# Side-chain replacements in a nanobody designed against ribosomal protein L27

The starting design is a nanobody (VHH) modelled against the eukaryotic 60S ribosomal protein L27, with all three CDRs at the interface. All structures and binding outcomes are computed, and none has been measured.

Target sequence: MVKFLKPNKAVVLLQGRFAGRKAVIVRSFDDGTRDRPYGHCLVAGIAKYPKKVIRKDSAKKTAKKSRVKAFIKLVNYNHIMPTRYTLDVDLKDVVSPDVLQSRDKKVTAAKETKKKLEERFKTGKNRWFFSKLRF

Starting nanobody sequence: QVQLAETGGGLVQPGGARTLSCAASESILFAFKLGWYRQAPGKPRELVAEIIGFSITNYGDSLKGRFTISRDNAANTVNLQMNNLAPEDTALYYCNAVFLEENKLVSYWGQGTQVTVSS

Co-folded model of the target and the binder:
Amino acid sequence: MVKFLKPNKAVVLLQGRFAGRKAVIVRSFDDGTRDRPYGHCLVAGIAKYPKKVIRKDSAKKTAKKSRVKAFIKLVNYNHIMPTRYTLDVDLKDVVSPDVLQSRDKKVTAAKETKKKLEERFKTGKNRWFFSKLRF
Amino acid sequence: QVQLAETGGGLVQPGGARTLSCAASESILFAFKLGWYRQAPGKPRELVAEIIGFSITNYGDSLKGRFTISRDNAANTVNLQMNNLAPEDTALYYCNAVFLEENKLVSYWGQGTQVTVSS
Repeated sequence: MVKFLKPNKAVVLLQGRFAGRKAVIVRSFDDGTRDRPYGHCLVAGIAKYPKKVIRKDSAKKTAKKSRVKAFIKLVNYNHIMPTRYTLDVDLKDVVSPDVLQSRDKKVTAAKETKKKLEERFKTGKNRWFFSKLRF
Repeated sequence: QVQLAETGGGLVQPGGARTLSCAASESILFAFKLGWYRQAPGKPRELVAEIIGFSITNYGDSLKGRFTISRDNAANTVNLQMNNLAPEDTALYYCNAVFLEENKLVSYWGQGTQVTVSS
């Protein structure tokens, strides 16, 4: 179980406000921490997915459709489902556990995460990650 | 296409125990849900037990404590331990697994294994 829960692994949240949303593991705490004495991880995920972009769209319309809203959260291993997919966007320098202790730091980290995810989406890579699950 | 095969059914005396096993053709490590359902003659199919993700378990009404669902990742099976069986537990037991395929959750079912509790 634990060996699949490494940084850059794409996961789906099973519970909470963002249930059903795709996220990537930024840091894992297999042995837990003082405040959370169980296996858990720091994830960055997609709160709002980008829209489909076509070649006929203007640059302005393409930019609007390419917007992503991100979230940052600590999640229990039992509340995520690993996938076979990965996302190799480097988030370690903008997302850390300490940003969650301050609203201002959390907002800043989410904005930087949003920028990195939007840059990746615009490359056309990792298309699975940027598509929402269908039920 | 995922294939599920149930084993372990048969005739059992009241108060007895039985373990059902379900082998999957794909790795259950990536199954969103693994479950057992049952259907007695003239009744709708009902949930017996399920595992959501790795360890979140749910049980049908009044089955918790007697029935235990588990996964065996090495054998690639999902198992149902049934204890203190009664004639009311007589049913066709189905394995269910839900996998993520191309952003869709797809449900697969086995053919079922009969458990008959004599009275």

Numbering runs sequentially along each chain and follows no antibody scheme. In CDR1, L29 rests against target F4, F30 against target P82 and T83, and F32 against target V12, L14 and M81. In CDR2, F54 meets target M1 and P82, while S55 hydrogen-bonds to target N78.

CDR3 engages the target's C-terminal segment. Its L100 contacts target W128 and L133, and its L105 contacts target F135. Between them, nanobody N103 hydrogen-bonds to target K22 and W128, touches L133 and pairs backbone to backbone with R134.

All replacements are in the nanobody. Each mutant is built on and compared with the parent, the best design up to that point.

## 1. K104R/L105F

With K104R/L105F in CDR3, predicted binding improves over the starting design. K104 only grazes target R134, whereas R104 lies against it despite their like charges, an arrangement that flat guanidinium groups can tolerate. F105 keeps the leucine's contact with target F135 and adds L133, suggesting that the ring covers more of this hydrophobic surface.

Elsewhere, nanobody F30 reaches target R84 and framework R71 reaches target M1. This mutant cannot apportion the gain between its replacements, and both pass into the new parent.

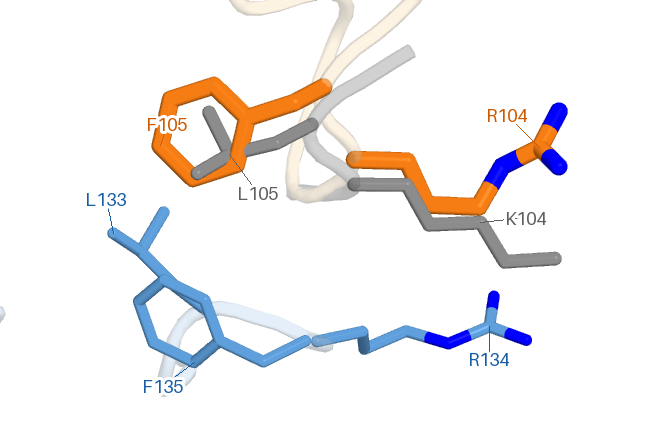
K104R/L105F beside target L133, R134 and F135, with old side chains in gray, new ones in orange and target residues in blue. Only one of the repeated predictions is pictured each time, with dashes for its possible hydrogen bonds; the description keeps to bonds found in a majority of the models.

## 2. L100I

The L100I mutant is likely to bind much less avidly than the parent. Either CDR3 side chain touches target M81 and L133, but the surroundings change. The backbone hydrogen bond from nanobody E102 to target W128 disappears, as do the contacts of F105 with target L133 and R71 with target M1. Isoleucine branches closer to the backbone than leucine and may disturb the loop. L100 stays.

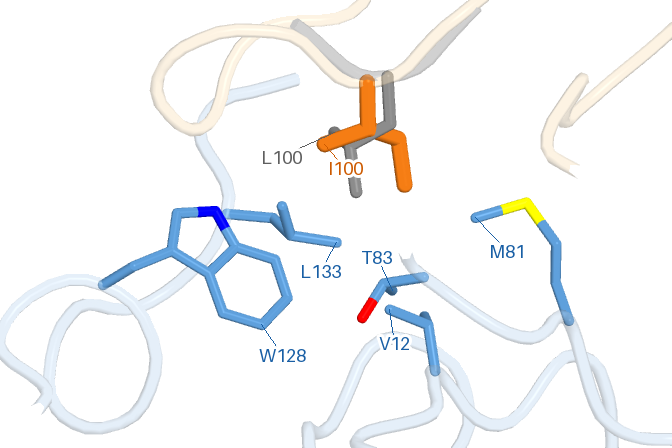
L100I with target V12, M81, T83, W128 and L133.

## 3. F105Y

Compared with the parent, F105Y is predicted to bind far more weakly. The tyrosine still meets target L133 and F135, but nanobody N103 loses target L133 and R71 loses target M1. The added hydroxyl may be hard to accommodate among nonpolar side chains, although the contacts do not establish this. F105 is retained.

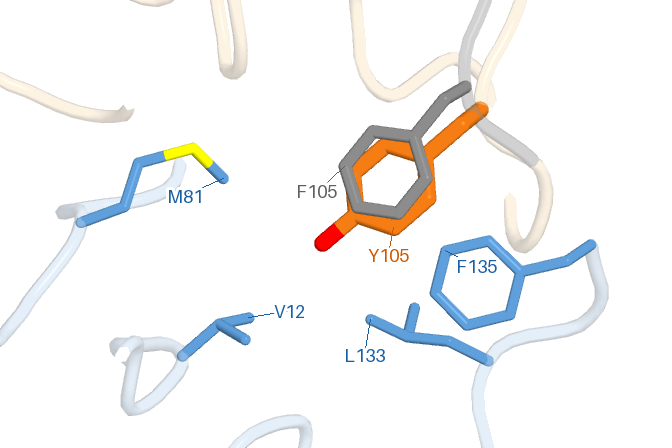
F105Y with target V12, M81, L133 and F135.

## 4. F30K

F30K brings a large decrease in predicted binding. In the parent, this CDR1 ring lies against target F4, T83 and R84. With lysine, the complex cannot be modelled reliably, so no new contacts can be assigned. Losing a broad aromatic surface and placing a positive charge near target R84 are both plausible causes. The parent is unchanged.

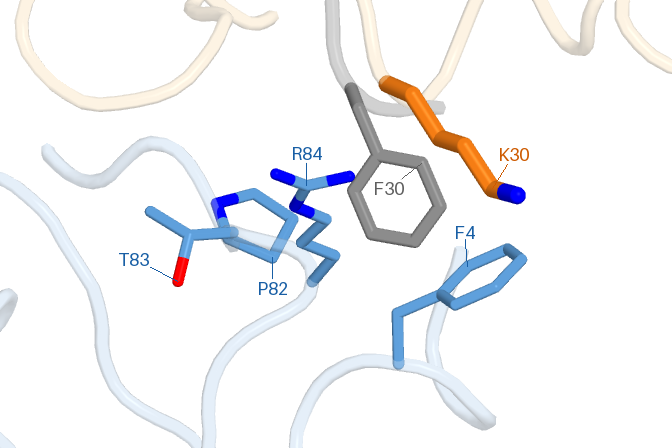
F30K with target F4, P82, T83 and R84.

## 5. F32I

Carrying F32I, the modelled complex appears about as stable as the parent's. Isoleucine preserves the CDR1 contacts with target L14 and M81, and only the contact of nanobody R71 with target M1 is lost. An aliphatic side chain evidently can serve this nonpolar patch, but it offers no clear advantage and is not adopted.

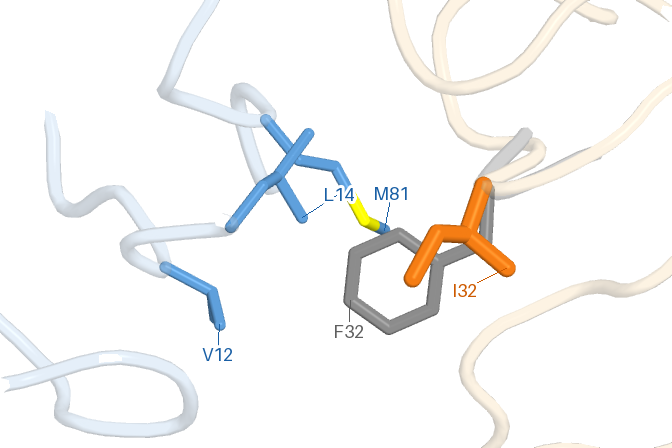
F32I with target V12, L14 and M81.

## 6. F32V/S55I

Predicted affinity for F32V/S55I falls sharply. The shorter V32 holds target M81 but no longer reaches L14. In CDR2, I55 touches target M1 and N78 but cannot reproduce the serine's hydrogen bond to N78. Nanobody N103 gains a contact with target K132, and R71 loses target M1.

Reduced coverage at 32, the missing hydrogen bond at 55, or both could account for the loss. Neither replacement is kept.

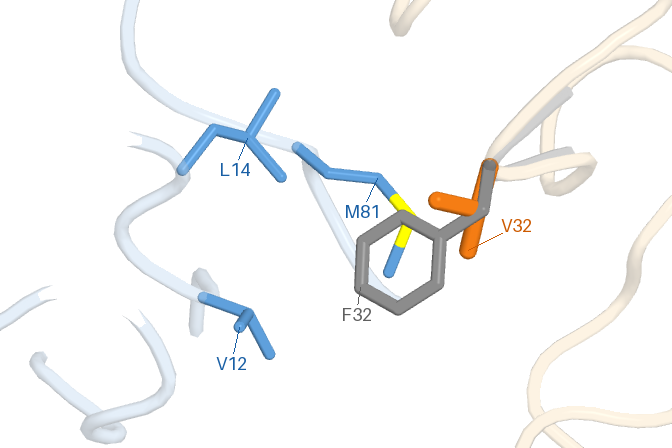
F32V, from the F32V/S55I mutant, with target V12, L14 and M81.

## 7. N103T

With N103T, computed binding deteriorates greatly. The CDR3 asparagine hydrogen-bonds to target K22 and W128 and touches L133, whereas threonine keeps only the backbone pairing with target R134. Polarity alone seems insufficient, probably because threonine lacks the reach and geometry to bridge these partners. N103 remains.

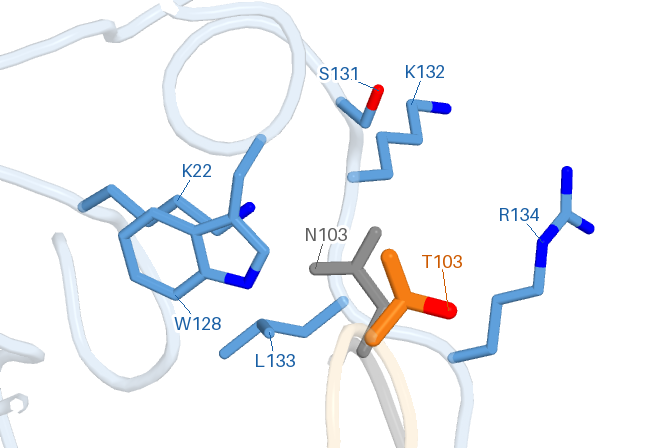
N103T with target K22, W128, S131, K132, L133 and R134.

## 8. F32Y

The F32Y mutant is expected to bind more avidly than the parent. Tyrosine contacts target L14 and M81 just as phenylalanine does, and no new hydrogen bond appears, so the contacts leave the gain unexplained. This CDR1 site accommodates a hydroxyl on the ring, unlike position 105. Y32 enters the parent.

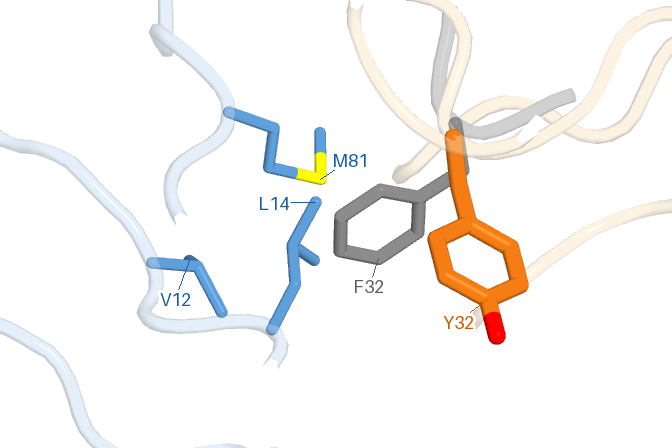
F32Y with target V12, L14 and M81.

## 9. F54M/F105P

Against the updated parent, F54M/F105P is predicted to bind more weakly. Methionine preserves the CDR2 contacts with target M1, L5 and P82. F105 in this parent spans target M81, L133 and F135, of which proline keeps only F135.

Nanobody Y32 and L100 now also touch target F135, and N103 touches target K132. However, L29 loses target M1 and E102 loses its backbone hydrogen bond to target W128. Proline's small size and constrained backbone may rearrange CDR3, but its effect cannot be separated from that of M54. Both are dropped.

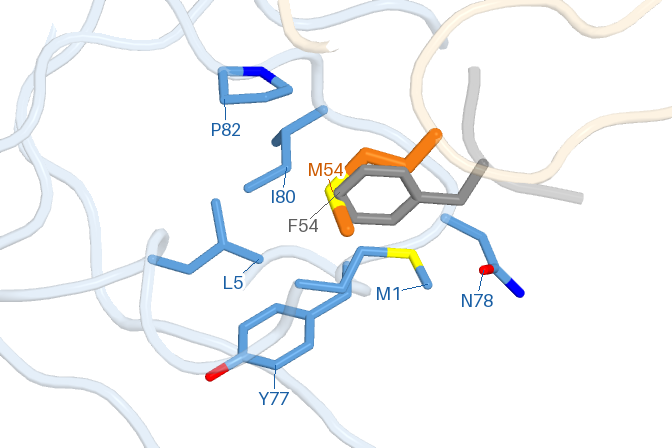
F54M, from the F54M/F105P mutant, with target M1, L5, Y77, N78, I80 and P82.

## 10. F54L

F54L gives an increase in predicted binding. Leucine retains target M1 and P82 and exchanges L5 for F4. Nanobody L29 loses target M1, while N103, over in CDR3, gains a hydrogen bond to target S131. A compact hydrophobic side chain may fit the target's N-terminal patch better and let the nanobody settle differently. L54 is carried forward.

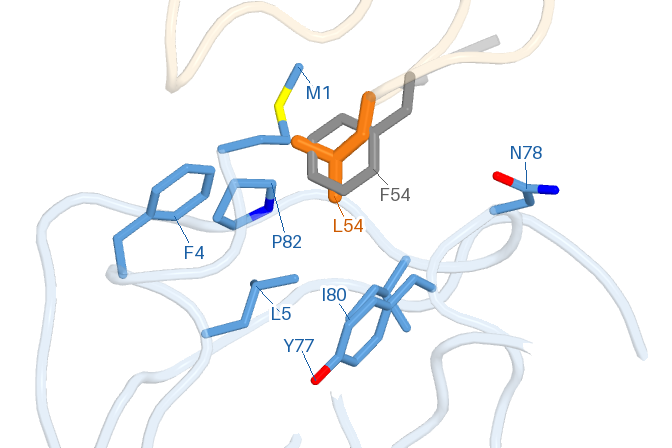
F54L with target M1, F4, L5, Y77, N78, I80 and P82.

## 11. L54I

With L54I, the modelled complex appears roughly as stable as the new parent's. Isoleucine keeps target M1 and P82, gives up F4 and picks up L5 and Y77. The site seems to accept either branched shape, with one set of nonpolar contacts standing in for another. The parent keeps L54.

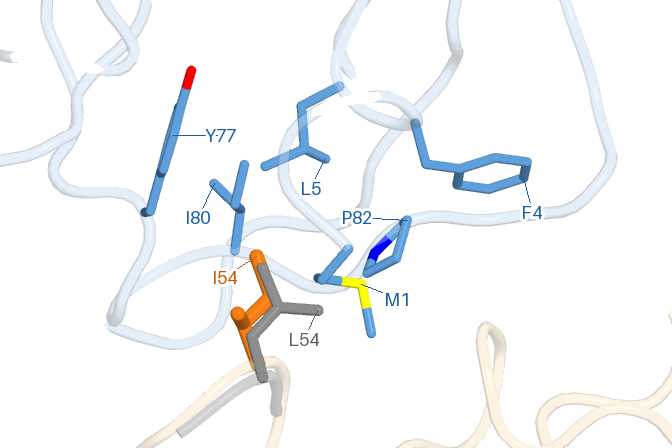
L54I with target M1, F4, L5, Y77, I80 and P82.

## 12. L100I

Predicted affinity goes down when L100I is placed in the parent containing Y32 and L54. Position 100 again retains target M81 and L133, and the losses again lie elsewhere. Nanobody L54 leaves target M1, F105 leaves target M81, and N103 loses its bond to target S131.

The penalty is smaller than in mutant 2, but its recurrence suggests that leucine's shape helps position the other interface residues. L100 is retained.

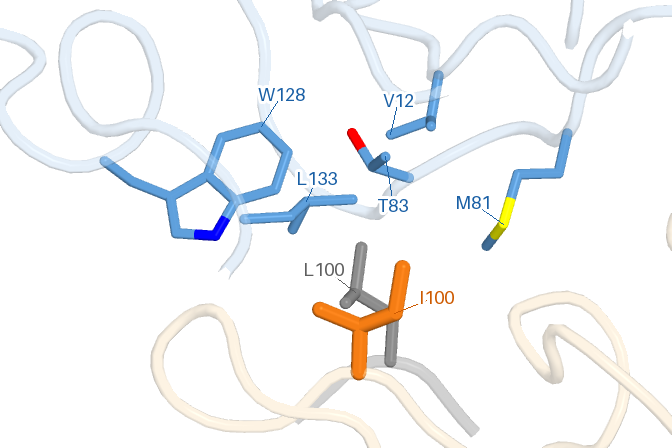
L100I in the later parent, with target V12, M81, T83, W128 and L133.

## 13. F105I

With F105I, computed binding deteriorates markedly. Isoleucine contacts target F135 but falls short of M81 and L133. Nanobody L100 gains a contact with target W128, while N103 loses its bond to target S131. The smaller side chain apparently cannot span the surface covered by the ring, and F105 stays.

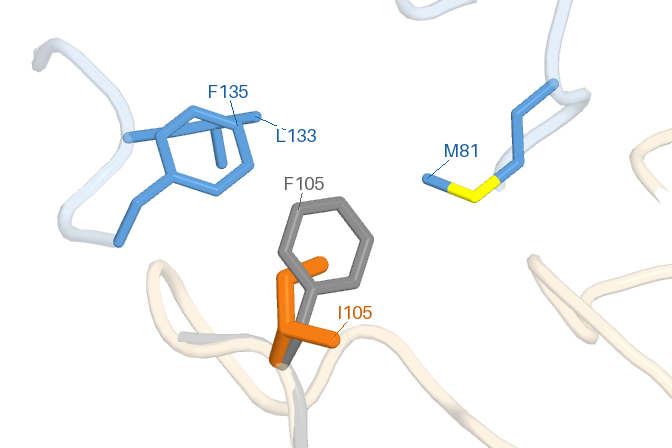
F105I with target M81, L133 and F135.

## 14. N103D/F105L

The N103D/F105L mutant is likely to bind far less avidly than the parent. Aspartate forms a salt bridge with target K22 and keeps the hydrogen bonds to W128 and S131. It also preserves the contact with target L133 and the backbone pairing with R134, against which it now rests as well.

L105, by contrast, loses target M81 and L133 and holds only F135. The contacts point toward position 105, but this pair alone cannot assign the loss. Neither replacement is adopted.

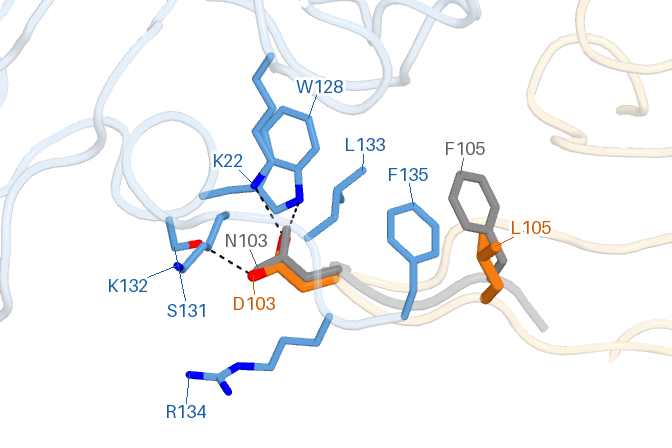
N103D/F105L with target K22, W128, S131, K132, L133, R134 and F135.

## 15. F105L

F105L alone is predicted to bind far more weakly than the parent. Restoring the original leucine again leaves only the contact with target F135. Nanobody R104 is no longer close to the like charge of target R134, but any relief is evidently insufficient.

This replacement therefore suffices for a large loss like that of mutant 14, leaving the effect of D103 unresolved. It also supports a role for F105 in the gain of mutant 1, although the background differs. The parent is unchanged.

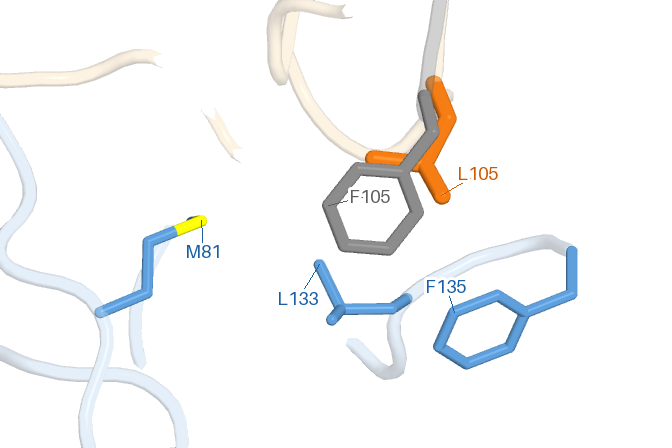
F105L with target M81, L133 and F135.

## The final design

The best design overall is mutant 10, which carries F32Y/F54L/K104R/L105F. It is predicted to bind far better than the starting design, and its interface is modelled with confidence. Its contacts also include a salt bridge from nanobody E26 to target R84 and a contact between nanobody I56 and target N78.

Final nanobody sequence: QVQLAETGGGLVQPGGARTLSCAASESILFAYKLGWYRQAPGKPRELVAEIIGLSITNYGDSLKGRFTISRDNAANTVNLQMNNLAPEDTALYYCNAVFLEENRFVSYWGQGTQVTVSS

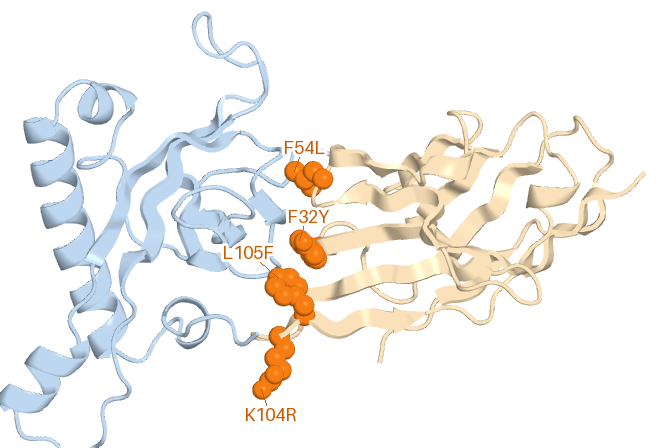
The final complex, with the target in pale blue, the nanobody in pale orange and side chains that differ from the start as orange spheres.

## What the predictions favor

In CDR3, the predictions favor phenylalanine at 105, spanning target M81, L133 and F135. Leucine and isoleucine cover less, and tyrosine fares poorly despite its ring. Position 100 prefers leucine to isoleucine against target M81 and L133. Asparagine at 103 bridges target K22, W128 and S131, a role threonine does not fill. R104 is compatible with target R134, but its own benefit is unestablished.

In CDR1, the models favor keeping phenylalanine at 30, against target P82, T83 and R84, and avoiding lysine there. Position 32 suits a side chain that reaches both target L14 and M81, with tyrosine the best of those tried.

In CDR2, leucine or isoleucine at 54 suits the nonpolar patch around target M1 and P82. Retaining S55 and its hydrogen bond to target N78 is the cautious choice, since it is replaced only alongside another residue.

Chemical similarity is an unreliable guide on this target. Adding a ring hydroxyl improves predicted binding at 32 but greatly weakens it at 105, and exchanging leucine for isoleucine is tolerated at 54 but disfavored at 100.